# Mutating a minibinder against the sulfotransferase NodH

The target is the LPS sulfotransferase NodH from Janthinobacterium, or possibly one domain of it. Its binding site is a mostly helical surface, mixing nonpolar and charged side chains, with a loop at one edge.

Target sequence: MRPTPAEMREFPYDTSSSPLPHKKLLVCAAPRASSKRLARLLLGAGIGVPLEYFNDNSVQALTERWQIKKQDYLAHIFARRSANGLFASNIQFPQIQKWPYPHDFTALFEGATVIHLIRDNKLAQAASLATCMITGRWGFEVAPVTKNYSTWRLKLAARKAMQLIAVDEQLWQDWFKQRGIEPLVISTERVNRHDLTLIDDIAALLGVNADAASAQRMLDVDQGAYPGDQELKSRMRTLVEELAARG

Starting binder, 69 residues: MFSEEFIEKYYEYNAEFNRIFRSPNGDLSDEEEERFKERFKALQRKMKKVFPGFAGFPLIKKYDFDFLD

Computed backbone of the complex, before any changes:
Amino acid sequence: MRPTPAEMREFPYDTSSSPLPHKKLLVCAAPRASSKRLARLLLGAGIGVPLEYFNDNSVQALTERWQIKKQDYLAHIFARRSANGLFASNIQFPQIQKWPYPHDFTALFEGATVIHLIRDNKLAQAASLATCMITGRWGFEVAPVTKNYSTWRLKLAARKAMQLIAVDEQLWQDWFKQRGIEPLVISTERVNRHDLTLIDDIAALLGVNADAASAQRMLDVDQGAYPGDQELKSRMRTLVEELAARG
Amino acid sequence: MFSEEFIEKYYEYNAEFNRIFRSPNGDLSDEEEERFKERFKALQRKMKKVFPGFAGFPLIKKYDFDFLD
Repeated sequence: MRPTPAEMREFPYDTSSSPLPHKKLLVCAAPRASSKRLARLLLGAGIGVPLEYFNDNSVQALTERWQIKKQDYLAHIFARRSANGLFASNIQFPQIQKWPYPHDFTALFEGATVIHLIRDNKLAQAASLATCMITGRWGFEVAPVTKNYSTWRLKLAARKAMQLIAVDEQLWQDWFKQRGIEPLVISTERVNRHDLTLIDDIAALLGVNADAASAQRMLDVDQGAYPGDQELKSRMRTLVEELAARG
Repeated sequence: MFSEEFIEKYYEYNAEFNRIFRSPNGDLSDEEEERFKERFKALQRKMKKVFPGFAGFPLIKKYDFDFLD
């Protein structure tokens, strides 16, 4: 059974108490880069419990369950979510910017192995993001989209999605440069091809053993994020391509 | 490289964009559509006041302002 993010926030994924991890793996990405699929592969390979620990839902759920204050959050996720001394997390850039304790991210990134997960097909990524933005549907919805959206609204979503992706990637690159971080760059396309040699590469960088064959149990067999959104996503892709061609 | 001030204002802009973008529920009348457009035009003008070069970053300029004709 493949765990959802909500299930990974629950008590069975708390690890033995360890005040500090020996190793850290941070997966940094823009939206619609398949970071959740990579997280499932890492979990299956035994490379941490790689939840998006700094999104609002995770912070809310875990601080409530553990009965802790937000200022103590980093110490507690280190102590409770470091499987065999390895802490792993997905991070979106806005989470760094909005976090009220900047020293937490200084400590988090110190000595960490960093992946920058980048989707090569920017137009597909933008179309996916724009579709999520206009529908409010971010996963698992199978029913067809029944609302009509004006071409102007679709173009607005497409343009904003293209901006979000471009700015996010530059912000990550600036963040790494300012801190002397040289990330391992992994493409979304490599993850989506189920190229499990990426697990071997990550394990080698971390200096850990990993079971790439076991990671396969975590593969998501759902090939489309939004089966009911396919027509809208195709329209959005055409609009994104037209906007990019106009230059 | 983006300044810290730009990053802060960019995320303020994003939050306001999302609030406006998600405010319509369902199909819009012609009048509602025009109000919707004007709110985004006003938001863009607000960002330009703070950062006159907001459209100056090549990727942002290329994509961010095309609907303001």

The binder's N-terminus and first helix run from target Asp174 and Leu171 toward Leu156. Its second helix covers target Trp152, and its third lies near Met162 and Gln163.

Each design mutates the best binder so far, called the reference, and is compared with it. All structures and binding effects are computed and would need confirming by experiment.

## Design 1: F2L

Binder Phe2, which rests against target Val167, Gln170 and Leu171, becomes leucine. The modeled complex suggests that binding is essentially unchanged, so the starting binder remains the reference.

Leucine loses Val167 but keeps the other contacts and a backbone hydrogen bond to target Asp174. A smaller nonpolar side chain seems sufficient.

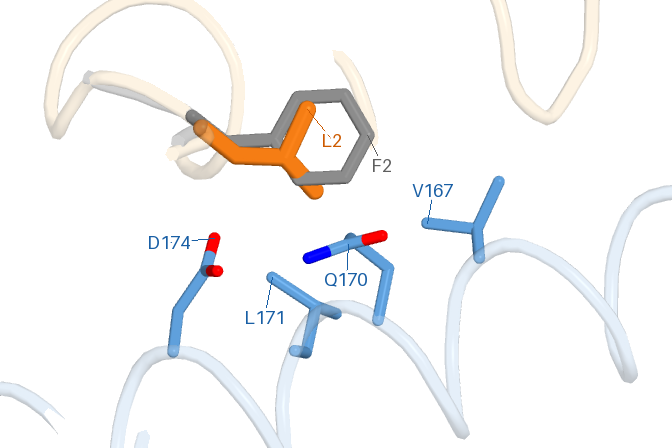
F2L beside target Val167, Gln170, Leu171 and Asp174, with the old side chain gray, the new one orange and target residues blue. Only one of the repeated predictions is pictured each time, with dashes for its possible hydrogen bonds; the description keeps to bonds found in a majority of the models.

## Design 2: I60V + Y63M

In the binder's third helix, Ile60 touches target Gln163 and Val167, while Tyr63 touches Met162. The variant with valine and methionine probably binds about as strongly as the reference and is not kept.

Val60 only grazes target Arg159, and Met63 makes no lasting contact. The original packing apparently contributes little.

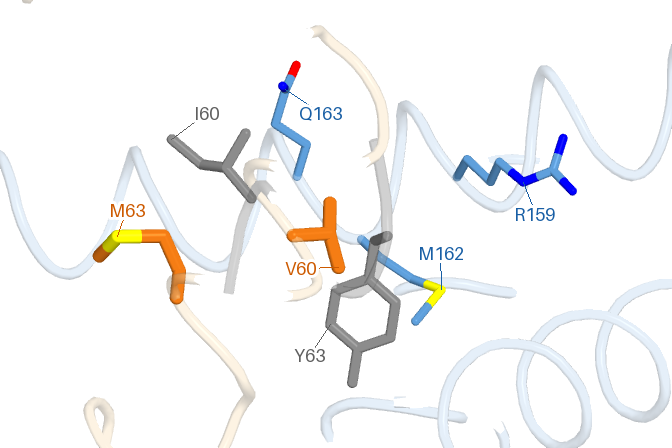
I60V + Y63M near target Arg159, Met162 and Gln163, with the old binder overlaid on the new pose.

## Design 3: N25G

Glycine replaces binder Asn25, a loop residue hydrogen-bonded to target Lys147. Relative to the reference, N25G leaves the predicted association about the same and is set aside.

The Gly25 backbone bonds to target Arg153, while binder Asp27 gains contact with Lys147 and hydrogen bonds to Asn148. These may offset the lost bond.

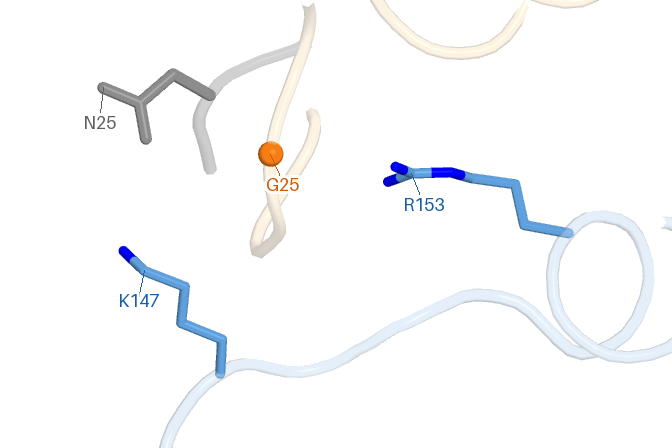
N25G with target Lys147 and Arg153.

## Design 4: I7Q + F21G

Both mutations fall in the binder's first helix. Ile7 contacts target Gln97 and Leu171, and Phe21 sits among Met133, Ile134, Leu156 and Ala157. This variant's computed binding is far weaker than that of the reference, and it is dropped.

The binder cannot be placed reliably, so its new contacts are unknown. Losing nonpolar packing at either position could be responsible, as could glycine's tendency to destabilize helices.

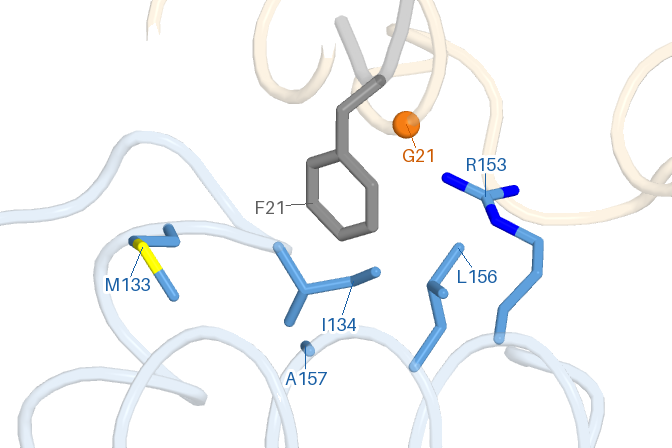
F21G with target Met133, Ile134, Arg153, Leu156 and Ala157.

## Design 5: E8R + D66S

Binder Glu8, in the first helix, has no persistent target contact, and loop residue Asp66 only brushes target Arg159. The complex bearing E8R + D66S is likely looser, so the reference stands.

Neither new residue holds on to the target. Elsewhere, binder Ile60 loses target Gln163, and binder Phe21 gains a backbone hydrogen bond to Arg153. These shifts do not clearly explain the result. One possibility is that a more positive binder is less suited to the site's lysines and arginines.

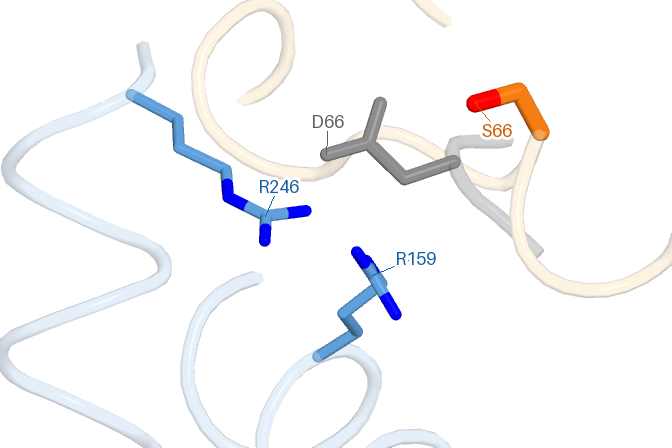
D66S with target Arg159 and Arg246.

## Design 6: Y11M

Methionine replaces Tyr11 of the binder's first helix, which lies against target Phe93, Pro94, Gln97 and Leu171. The model suggests no real change in binding, and the reference stays.

Met11 keeps all these partners except Leu171. Its flexible nonpolar chain seems an adequate substitute for the ring.

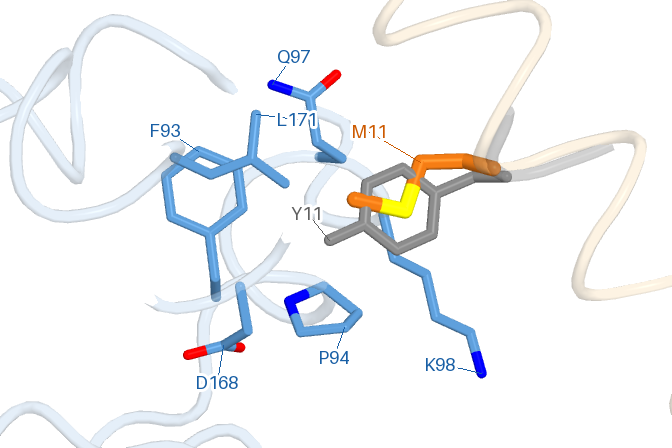
Y11M with target Phe93, Pro94, Gln97, Lys98, Asp168 and Leu171.

## Design 7: I7E

Binder Ile7, nestled against target Gln97 and Leu171, becomes glutamate. The I7E variant probably binds much less strongly and is discarded.

Glu7 hydrogen-bonds to Gln97 and still touches Leu171. Farther away, binder Phe40 loses target Trp152, while binder Phe17 and Phe21 gain contacts with Met133 and Arg153, respectively. The new bond probably cannot repay the cost of stripping water from a charge beside leucine. A need for nonpolar character here would also fit the design containing I7Q.

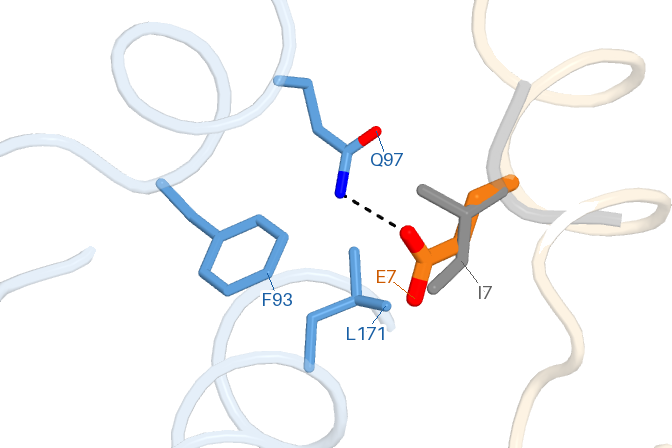
I7E with target Phe93, Gln97 and Leu171.

## Design 8: F67E

Glutamate replaces Phe67, which reaches from the binder's tail to target Leu156 and Arg159. Relative to the reference, the predicted association is about the same, and F67E is not adopted.

The ring's contacts give way to a backbone hydrogen bond with target Arg246. A terminal loop can presumably rearrange to accommodate a charge more easily than a helix can.

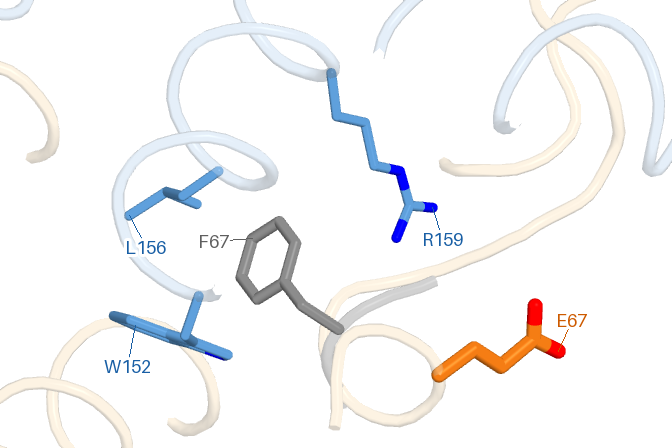
F67E with target Trp152, Leu156 and Arg159.

## Design 9: Y10Q + L59F

Tyr10 in the binder's first helix touches target Val167, and Leu59 in its third touches Ala166. With glutamine and phenylalanine in their places, computed binding is far weaker, and the reference is retained.

No dependable binding geometry emerges. Glutamine may cover Val167 poorly, or the bulkier Phe59 may crowd its neighbors, but the two effects cannot be separated.

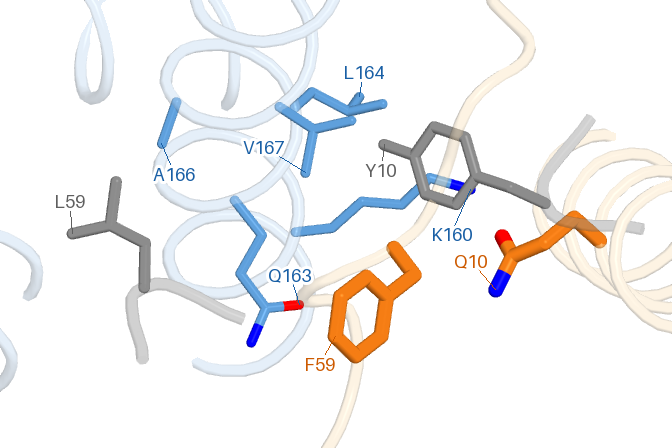
Y10Q + L59F with target Lys160, Gln163, Leu164, Ala166 and Val167.

## Design 10: M1T + I60E

Binder Met1 lies along target Asp174, Lys177 and Gln178, and binder Ile60 meets Gln163 and Val167. The complex bearing M1T + I60E is likely about as tight as with the reference, which stays in place.

Thr1 just skims Asp174, and Glu60 has no stable target partner. Both original side chains therefore look dispensable.

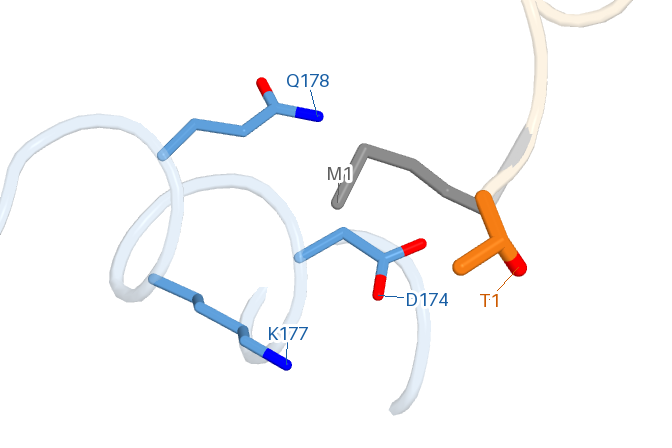
M1T with target Asp174, Lys177 and Gln178.

## Design 11: F40I

Isoleucine replaces Phe40, which leans from the binder's second helix onto target Trp152 and Leu156. The modeled complex suggests that F40I tightens binding, and this design becomes the reference.

Ile40 keeps both partners. Meanwhile, binder Pro24 gains target Arg153, and binder Tyr11 loses Phe93. The contacts alone give no clear cause, though the smaller branched side chain may let the helix settle more comfortably against Trp152.

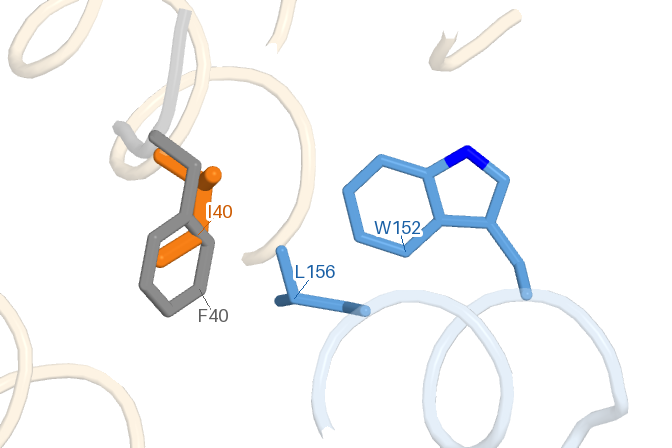
F40I with target Trp152 and Leu156.

## Design 12: N25A

In the new reference, binder Asn25 makes only glancing contact with target Lys147. The alanine variant probably binds about as strongly and is not carried forward.

Ala25 and binder Asp27 rest against Lys147, though Asp27 loses its packing with target Asn148. Binder residues 24 and 25 form backbone hydrogen bonds to target Arg153. As with glycine, the loop seems to find an equivalent arrangement.

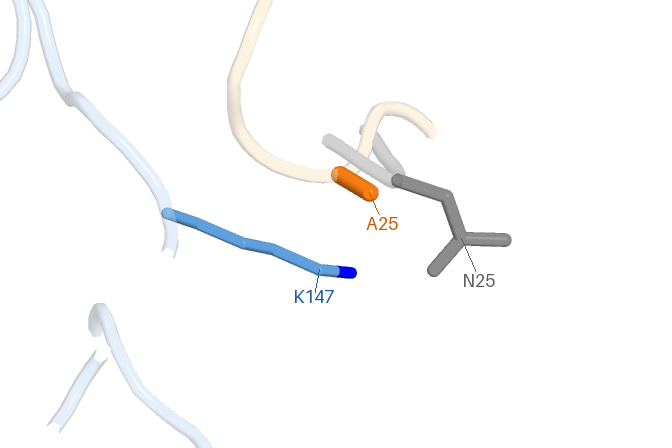
N25A with target Lys147.

## Design 13: G26Y

Tyrosine replaces binder Gly26, a loop residue just within reach of target Lys147 and Arg153. G26Y does not appreciably alter the predicted association, so the reference is unchanged.

The ring lies against target Lys147 and Tyr149, and binder Asn25 gains contacts. However, binder Pro24 and Leu28 lose Arg153, and Asp27 loses its packing with Asn148. Gains and losses plausibly cancel.

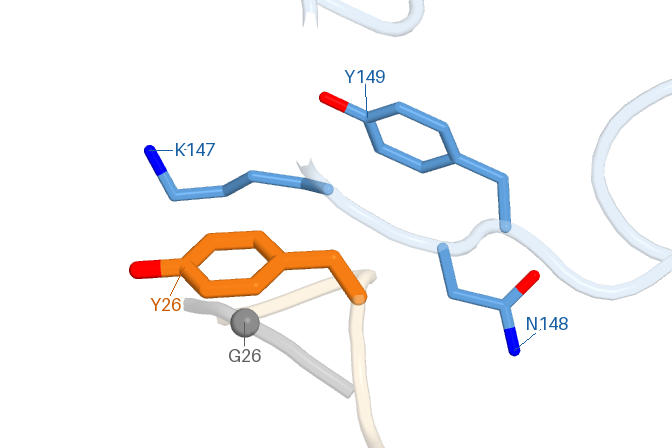
G26Y with target Lys147, Asn148 and Tyr149.

## Design 14: I60V + K62R

In the reference's third helix, Ile60 touches target Gln163 and Lys62 scarcely reaches Gly247. With these conservative mutations, expected binding is on par with the reference, and neither is kept.

Both new residues lack sustained target contact, while binder Tyr11 regains Phe93. Position 60 again appears to matter little.

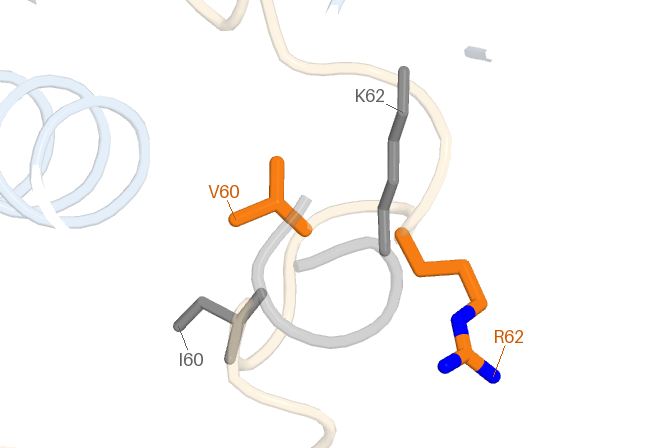
I60V + K62R with the old binder overlaid on the new pose and no target residue close enough to draw.

## Design 15: Y11F + P24S

In the reference, Tyr11 contacts target Pro94, Gln97 and Leu171, and loop residue Pro24 sits against Arg153. The complex bearing Y11F + P24S is likely tighter, and both mutations are kept.

Phe11 retains the tyrosine's partners and recovers target Phe93. Ser24 hydrogen-bonds to Arg153 through both backbone and side chain. Binder Phe21 also engages that arginine, while binder Leu28 and Glu33 lose their packing against it.

Removing the tyrosine hydroxyl may suit a largely nonpolar patch, and serine offers arginine a hydroxyl that proline lacks. Neither mutation is tested alone, so neither can take the credit.

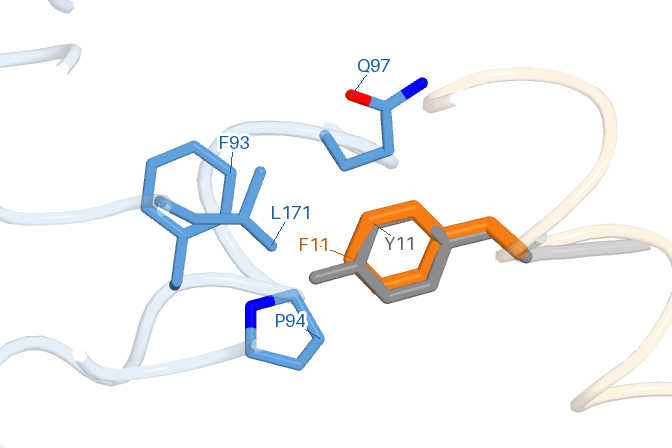
Y11F with target Phe93, Pro94, Gln97 and Leu171.

## The final design: Y11F + P24S + F40I

The best design overall carries Y11F + P24S + F40I. It is predicted to bind more strongly than the starting binder, and its interface is modeled with confidence.

Final sequence: MFSEEFIEKYFEYNAEFNRIFRSSNGDLSDEEEERFKERIKALQRKMKKVFPGFAGFPLIKKYDFDFLD

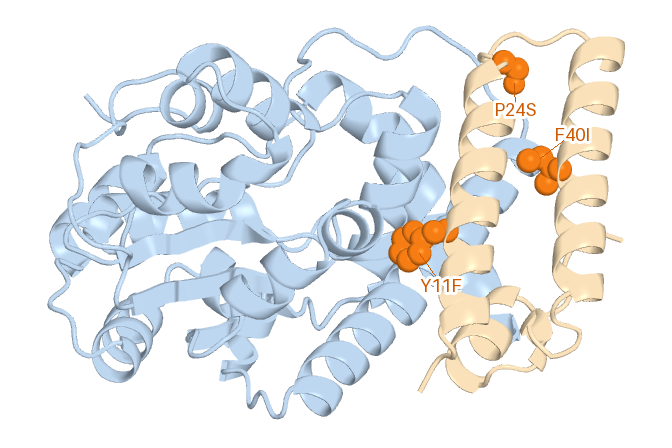
The whole final complex, with the target pale blue, the binder pale orange and the side chains changed by Y11F + P24S + F40I as orange spheres.

## What this target wants from a binder

The predictions favor a nonpolar face on the binder's first helix. Ile7 against target Leu171 has the clearest support. Binder Tyr10 over Val167 and Phe21 beside Met133 and Ile134 may also carry the interface, although each is changed only within a pair. On the second helix, isoleucine is favored over phenylalanine at position 40, facing target Trp152 and Leu156.

Binder Phe11 near target Phe93 and a hydrogen-bonding Ser24 near Arg153 are favored in combination. Binder positions 1, 2, 25, 26, 60, 62, 63 and 67 tolerate the substitutions tried, and new loop contacts do not by themselves ensure stronger predicted binding.

The predictions argue most strongly against glutamate at binder position 7 and the pairs I7Q + F21G and Y10Q + L59F, all of which make the first helix's binding face more polar. They also disfavor E8R + D66S, possibly because it adds positive charge opposite a site rich in basic residues.